# Substitutions in a minibinder against a Rhodococcus DUF6941 family protein

This site on a DUF6941 family protein from Rhodococcus poses a mixed chemical problem. It consists mostly of β-strands, where nonpolar side chains lie among charged ones and backbone groups need hydrogen bonds. A binder has to cover the greasy surface while giving partners to the polar groups it takes out of water.

Target sequence: MRIAAAFLATQVTMPEGAGILNVLDAGVSWIDRPSYPAPLSLRLAIFVQPAPEEYGTTVDMTMEIRDESTSDISQPGLKVAALKGKIEPTLNATANGDSFGVLVPLVIDLGSVPIPFHGHYRIKLCVGNAETAVDFQARVSEA

Starting binder sequence: RIADVDVEYDEDENKLLVRVVLPFPGYIVRWAVETPVEAGLSDEEAAEKGLRLARELFPEVLKEPVRLRYRRRRRHQ

The two are predicted to dock like this:
């Protein structure tokens, strides 16, 4: 399975039954808040592309958000959020068996994730053997 | 039109398993997510937590009322 895209956005919606996304402000890489802890208030948009042989099979997926601000520690940063799951794409009887170019959209609402401090953060996403990272900064806004 | 959400409370392992079916043109995606929970949840508390998690993960699919199926799993006395 391939991760074709992963990014933060302020709004991500999915027209009913369409398997496509409407995205506003794709590619957010920072938030500004007057103080912390504060809600992330963003959505994570993901497109994965199953290989033809992966339809009808189950693939593991994980997501972790970690505080990566400390440069003095070789240990992984503080885990702010985590998700462990499995996905199984299955062709419908009406698909004619042709999955060429199909992208599976996933939208994860991170709106309530508490960001504890200003700093650097990394969202690590693993889908099967594929992995990617989406980085962002949490910054203190001026009053 | 009505999405199905399955919630299973594994009391022995203190986990919720949440399953959702996401319909798309030409295919479907079955999603299963597990999350740790505290011990001693009532069935009502566990079902409510599972549904809340499902709506946070799939807000664009689970906007409307859903068909919730809930079970508690306990291996043995």
């Amino acid at each position: 399975m391939r991760i074709a895209a992963a990014f933060l956005a302020t709004q991500v919606t999915m027209p009913e039954g369409a398997g496509i996304l409407n995205v506003l402000d794709a590619g957010v890489s920072w938030i500004d808040r007057p103080s912390y802890p504060a809600p992330l208030s963003l959505r994570l948009a993901i497109f994965v592309q199953p290989a033809p042989e992966e339809y009808g099979t189950t693939v593991d997926m994980t997501m972790e958000i970690r505080d990566e601000s400390t440069s003095d520690i070789s240990q992984p940063g503080l885990k702010v959020a985590a998700l462990k799951g499995k996905i199984e794409p299955t062709l419908n009887a009406t698909a004619n068996g042709d999955s060429f170019g199909v992208l599976v959209p996933l939208v994860i609402d991170l709106g309530s994730v508490p960001i504890p401090f200003h700093g650097h953060y990394r969202i690590k996403l693993c889908v099967g053997n594929a992995e990617t990272a989406v980085d962002f900064q949490a910054r203190v806004s001026e009053a | 039109r009505i999405a199905d959400v399955d919630v299973e409370y594994d009391e022995d392992e203190n986990k919720l398993l949440v399953r959702v079916v996401l319909p798309f043109p030409g295919y479907i995606v079955r999603w299963a997510v597990e999350t740790p929970v505290e011990a001693g949840l009532s069935d009502e508390e566990a079902a409510e937590k599972g549904l809340r998690l499902a709506r946070e993960l799939f807000p664009e699919v689970l906007k409307e009322p859903v068909r919730l199926r809930y079970r508690r799993r306990r291996r043995h006395q």

All structures here are computed models, so every effect on binding is a prediction rather than a measurement.

At the start, the binder's third strand pairs with the target backbone from Lys84 to Thr90, and its helices approach target Arg43 and Asp109. Each trial modifies the parent sequence, meaning the best design so far. Residues belong to the binder unless identified as the target's.

## Trial 1: Ala32 to Ser and Glu56 to Gln

Ala32, in the third strand, forms a backbone hydrogen bond with target Lys86, and Glu56, in the first helix, does the same with target Asp109. Predicted binding is improved, and both substitutions enter the parent sequence.

The backbone bonds persist, while Ile28 gains contact with target Thr90 and Pro59 with target Val107. Removing a negative charge near target Asp109 may help, but neither substitution is tested alone.

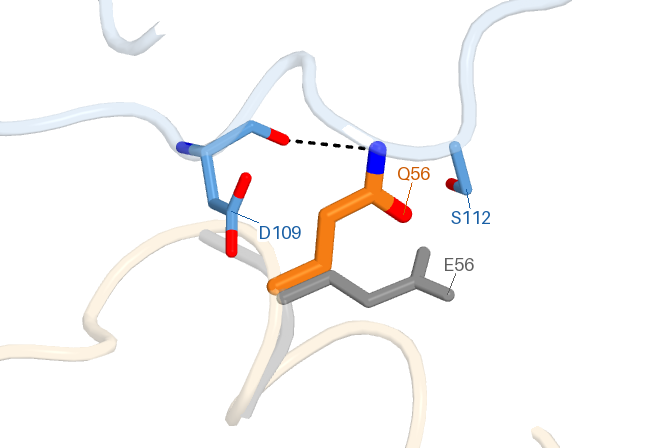
Glu56 to Gln beside target Asp109 and Ser112, with the old side chain gray, the new one orange and target residues blue. The close-ups each come from a single predicted structure, whose polar contacts are dashed; the text follows the consensus of the predictions, so the two can differ.

## Trial 2: Leu57 to Phe

Leu57, in the first helix, rests against target Leu83. Phenylalanine here is predicted to be neutral, and the parent sequence stays.

The ring reaches target Ile108 as well as Leu83, while Glu60 loses contact with target Val12. The extra nonpolar contact apparently brings no net gain.

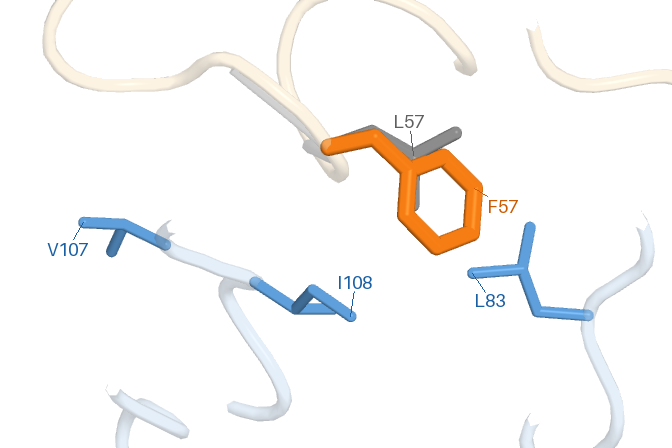
Leu57 to Phe, with target Leu83, Val107 and Ile108.

## Trial 3: Phe24 to Tyr

Phe24, in the second strand, lies against target Met14, Gly19 and Pro105. Adding a hydroxyl is predicted to weaken binding, so phenylalanine remains.

Tyrosine keeps those neighbors, adds target Val104 and hydrogen bonds to the backbone of target Pro105. These gains do not explain the result, though stripping water from a hydroxyl can cost more than its new bond repays.

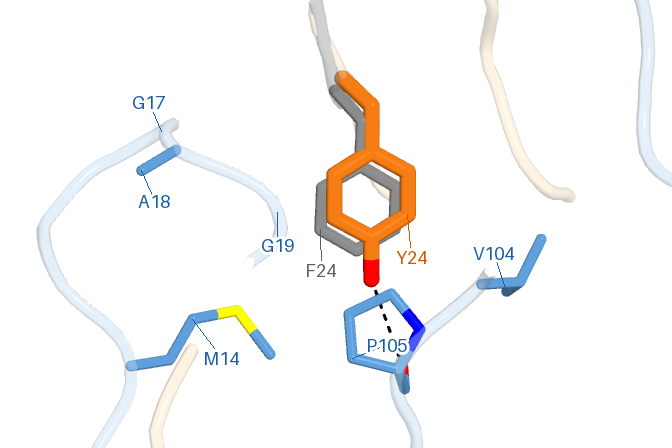
Phe24 to Tyr among target Met14, Gly19, Val104 and Pro105.

## Trial 4: Lys63 to Gln

Lys63, in the second helix, only grazes target Met14. With glutamine, predicted binding is unchanged, and lysine is kept.

Gln63 finds no lasting partner. Trp31 gains target Ile108, but Pro59 loses target Val107 and Glu60 lets go of target Met14, changes that may offset each other.

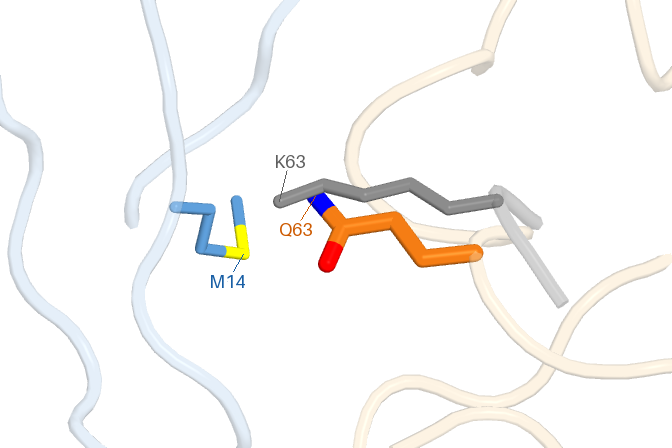
Lys63 to Gln near target Met14.

## Trial 5: Pro59 to Ser

Pro59, in the second helix, nestles against target Arg43, Val107 and Asp109. Computed binding holds level with serine, which is not adopted.

Ser59 merely brushes target Asp109, and Glu60 loses its salt bridge to target Arg43. In this parent sequence, those interactions appear dispensable.

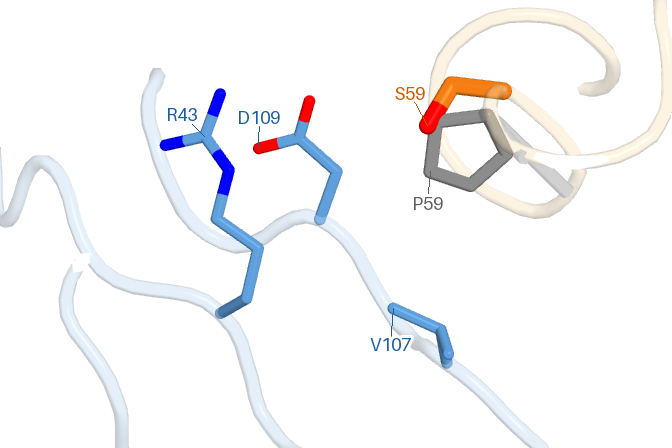
Pro59 to Ser, with target Arg43, Val107 and Asp109.

## Trial 6: Pro23 to His

Pro23, in the second strand, makes glancing contact with target Gly17. Histidine is predicted to strengthen binding and joins the parent sequence.

His23 has no steady target contact, yet the binder shifts. Gly26 trades its backbone bond with target Asn92 for bonding to target Thr90, Tyr27 hydrogen bonds to the backbone of target Pro105, and Phe24 leaves target Gly19 and Pro105. Proline restricts backbone geometry and lacks an amide hydrogen, so its removal may let the strand and following loop settle differently.

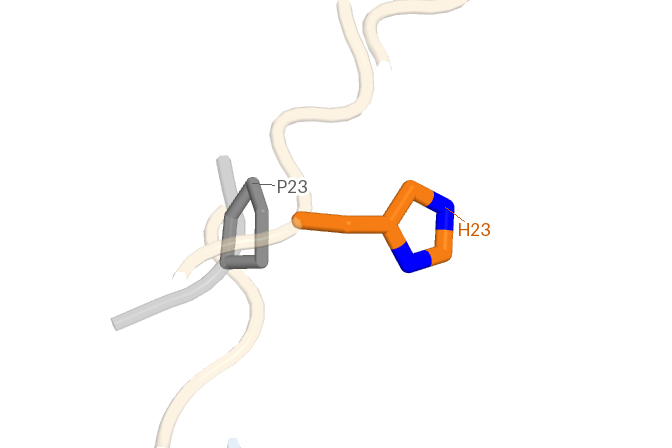
Pro23 to His, with the old binder laid onto the new pose and no target residue near enough to draw.

## Trial 7: Phe24 to Met

Phe24 now leans only on target Met14. Computed binding goes up with methionine, which is carried forward.

Met24 scarcely reaches target Met14. Gly26 gains a backbone bond with target Leu91, while Arg30 loses a salt bridge to target Glu88. A flexible side chain may accommodate the shifted loop better than a rigid ring does.

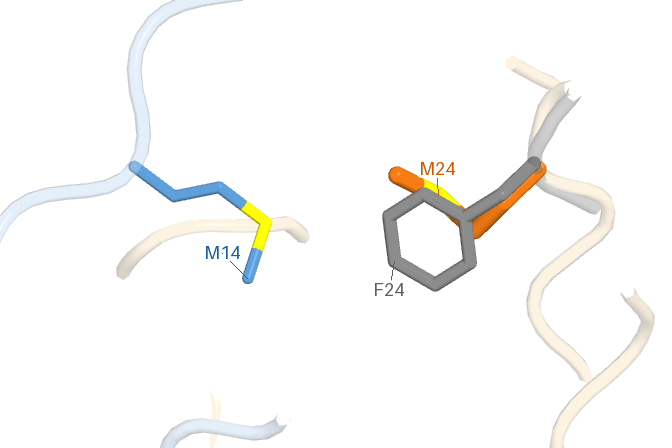
Phe24 to Met beside target Met14.

## Trial 8: Pro59 to Ser and Glu64 to Trp

Pro59 sits against target Asp109, whereas Glu64, in a loop, has no regular target partner. Predicted binding is sharply reduced, and the pair is discarded.

Ser59 only skims target Arg43 and Asp109, and Trp64 makes no lasting contact. The binder moves, returning Gly26 from target Thr90 to Asn92. That reversal may underlie the loss, although this trial cannot separate the substitutions.

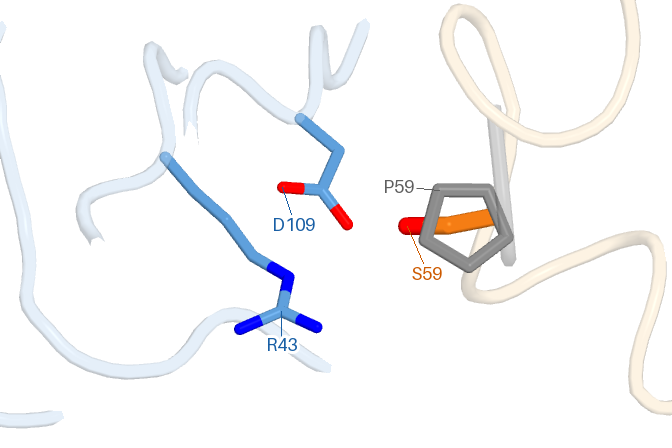
Pro59 to Ser, with target Arg43 and Asp109.

## Trial 9: Arg55 to Lys and Glu64 to Met

Neither Arg55, in the first helix, nor loop residue Glu64 touches the target consistently. Together the substitutions are predicted to be beneficial, and the parent sequence takes both.

The new side chains also lack steady contacts. Elsewhere, Arg30 regains its salt bridge to target Glu88, Tyr27 settles against target Pro105 and Pro59 meets target Arg43, while Val29 and Glu60 lose some contacts. The benefit seems indirect and cannot be assigned to either substitution.

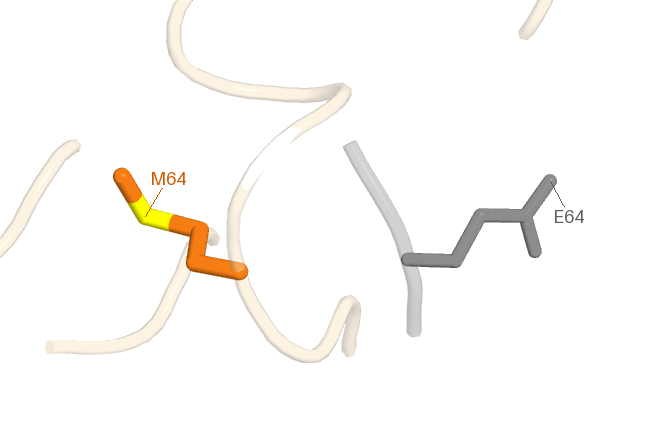
Glu64 to Met, with the old binder superimposed on the new pose and no target residue close enough to show.

## Trial 10: Pro59 to Ser

Pro59 again contacts target Arg43, Val107 and Asp109. This time serine alone sends computed binding far down, and proline stays.

Ser59 has no stable target contact, and Phe58 loses target Ile108. The same substitution is neutral in trial 5, so the shifted interface may depend more on proline's shape and rigidity. Serine could therefore also account for the loss in trial 8.

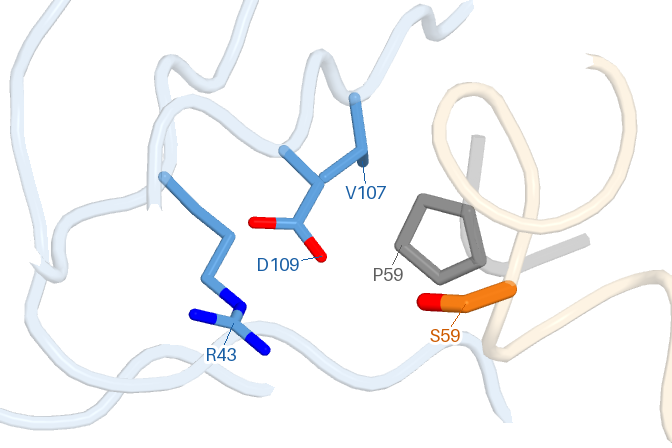
Pro59 to Ser near target Arg43, Val107 and Asp109.

## Trial 11: Trp31 to Phe and Pro59 to Phe

Trp31, in the third strand, covers target Met61, Leu83, Lys84, Gly85 and Ile108, while Pro59 meets target Arg43, Val107 and Asp109. The pair is predicted to be strongly deleterious and is dropped.

Phe31 lies against target Ile87 and Leu106 instead, and Phe59 makes only marginal contact. The binder shifts, with Gly26 returning to target Asn92. A smaller ring at 31, a bulkier residue at 59, or both may unseat it.

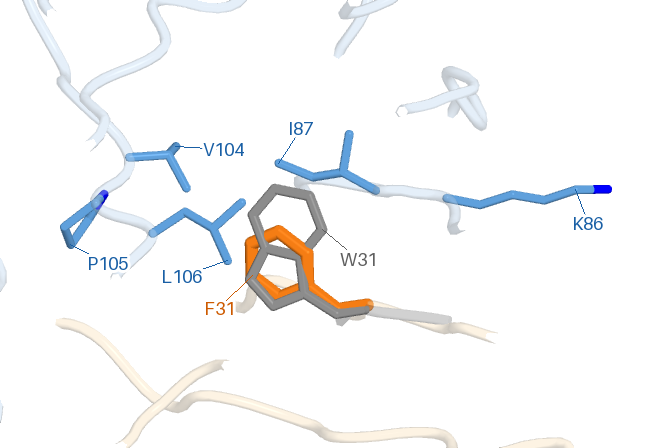
Trp31 to Phe near target Lys86, Ile87 and Leu106, with the old binder laid onto the new pose.

## Trial 12: Leu57 to Ile

Leu57 now shares a backbone hydrogen bond with target Asp109. Isoleucine leaves predicted binding unchanged and is not retained.

Ile57 keeps that bond and touches target Leu83, but Phe58 loses target Ile108 and Pro59 loses target Asp109. As with phenylalanine earlier, the exact shape of this nonpolar side chain seems to matter little.

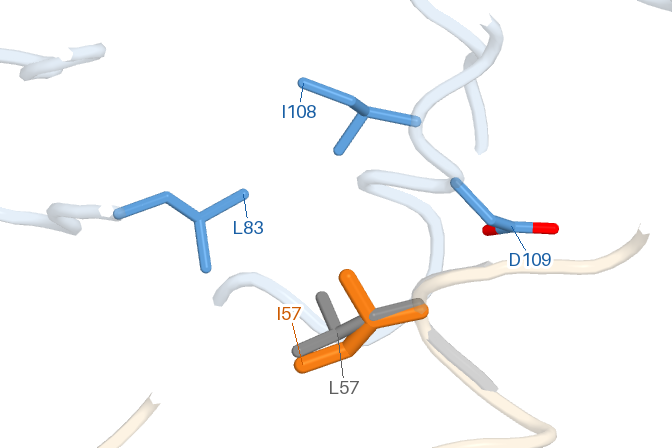
Leu57 to Ile, with target Leu83, Ile108 and Asp109.

## Trial 13: Gly26 to Ala and Arg30 to Trp

Loop residue Gly26 hydrogen bonds to target Thr90. Arg30, in the third strand, pairs with the backbone of target Lys86 and forms a salt bridge with target Glu88. Computed binding goes down, so neither substitution is kept.

Their backbone bonds survive, and Trp30 spreads over target Lys86, Ile87 and Glu88. However, the salt bridge disappears, as does the bond from Tyr27 to target Pro105. Added surface may not compensate for these polar interactions, though alanine could also strain the loop.

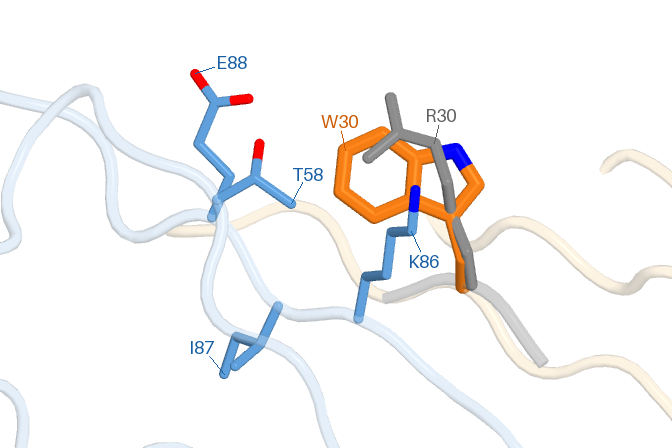
Arg30 to Trp, with target Thr58, Lys86, Ile87 and Glu88.

## Trial 14: Met24 to Lys and Glu60 to Tyr

Met24 lightly touches target Met14, and Glu60, in the second helix, rests against it. The substitutions are predicted to weaken binding greatly, and the parent sequence stands.

Lys24 contacts target Ala18 and Gly19, while Tyr60 stays with target Met14. The binder shifts, and Gly26 again exchanges target Thr90 for Asn92. Disturbed strand pairing is a plausible cause, but either substitution could trigger it.

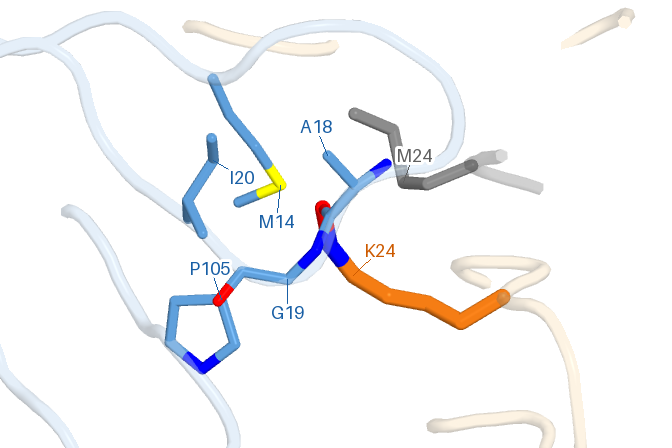
Met24 to Lys near target Met14, Ala18 and Gly19, with the old binder overlaid on the new pose.

## Trial 15: Tyr27 to Phe and Pro59 to Trp

Tyr27, in the third strand, lies over target Val104 and Pro105, bonding to the latter's backbone and to target Thr90. Pro59 adjoins target Arg43, Val107 and Asp109. Predicted binding is greatly reduced, and both substitutions are set aside.

In a shifted pose, Phe27 touches target Leu91, Val102 and Val104, and Trp59 retains only target Arg43. Ile28 replaces Gly26 opposite target Thr90. The missing hydroxyl may matter, but losing proline could be enough.

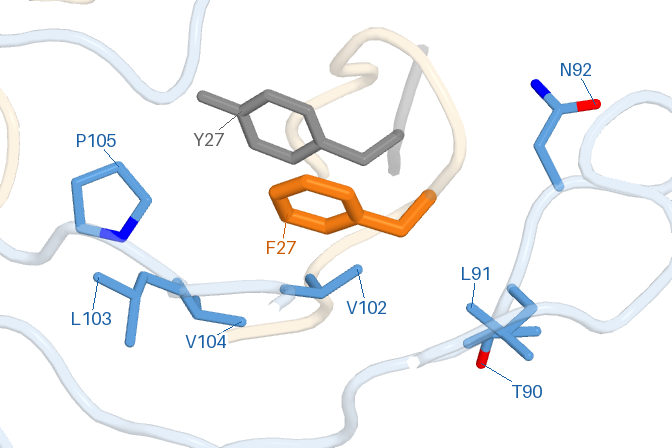
Tyr27 to Phe among target Leu91, Val102, Val104 and Pro105, with the old binder laid onto the new pose.

## Trial 16: Trp31 to Phe and Pro59 to Arg

Trp31 spans the patch around target Met61, Leu83 and Ile108, and Pro59 contacts target Arg43, Val107 and Asp109. Computed binding goes down steeply, leaving the parent sequence in place.

Phe31 keeps only target Met61 and Leu83. Arg59 forms a salt bridge with target Asp109 but also brings positive charge close to target Arg43. Repulsion, lost proline and reduced nonpolar coverage may all contribute.

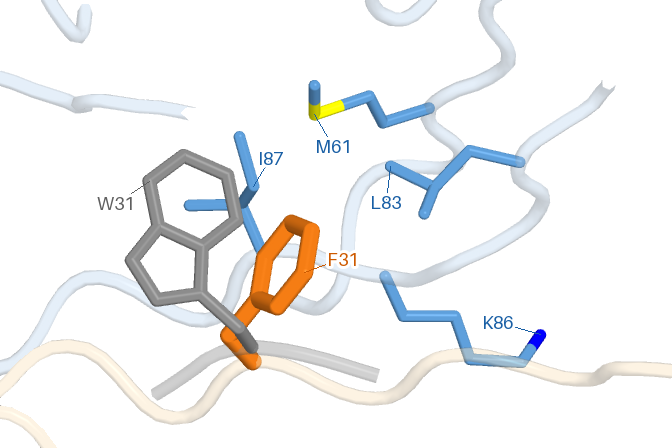
Trp31 to Phe, with target Met61, Leu83, Lys86 and Ile87.

## Trial 17: Phe58 to Trp

Phe58, in the loop between the helices, presses against target Leu83 and Ile108. Tryptophan is predicted to be neutral and is not taken forward.

Trp58 keeps only target Leu83, which Trp31 now loses, while Tyr27 gains target Ile87. The larger ring seems simply to redistribute contacts.

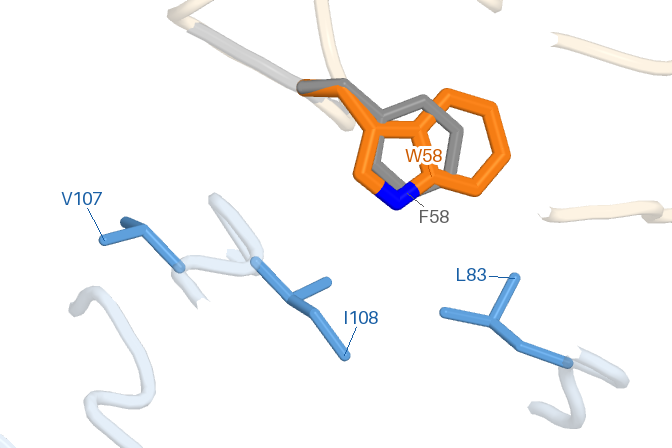
Phe58 to Trp, with target Leu83, Val107 and Ile108.

## The final design and what this target favors

The best design is the parent sequence from trial 9: RIADVDVEYDEDENKLLVRVVLHMPGYIVRWSVETPVEAGLSDEEAAEKGLRLAKQLFPEVLKMPVRLRYRRRRRHQ

It carries Pro23 to His, Phe24 to Met, Ala32 to Ser, Arg55 to Lys, Glu56 to Gln and Glu64 to Met. Predicted binding is greatly improved over the start, and the interface is modeled with confidence. The strand pairing has slid by two residues, so target Thr90 partners Gly26 instead of Ile28.

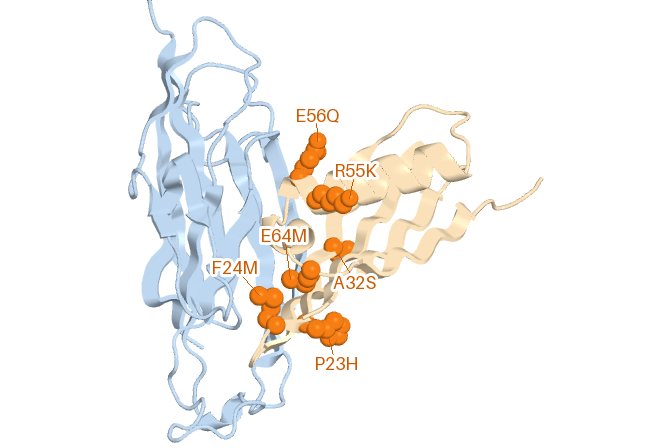
The final complex, with the target pale blue, the binder pale orange and side chains that differ from the start as orange spheres.

The predictions favor a binder whose backbone at Gly26, Ile28, Arg30 and Ser32 pairs with target Thr90, Glu88, Lys86 and Lys84, respectively. The favored side chains are tyrosine at 27 for target Val104 and Pro105, a positive charge at 30 for target Glu88, and a broad aromatic ring at 31 for target Met61, Leu83 and Ile108. These preferences are tentative, since each position changes only alongside another. Val29 and Val33 add nonpolar contact with target Leu106 and Leu83.

In the helical region, the predictions favor proline at 59, against target Arg43, Val107 and Asp109. Position 57 bonds to target Asp109 through its backbone and tolerates other nonpolar residues, while 58 accepts phenylalanine or tryptophan beside target Leu83. Glu60 and Lys63 engage target Met14.

The models argue against replacing Pro59 in this pose, and against substitutions that pull Gly26 back toward target Asn92. Extra contact alone does not reliably improve predicted binding. Positions with little direct contact, such as 23 and 24, can improve it, apparently by influencing how the backbones meet.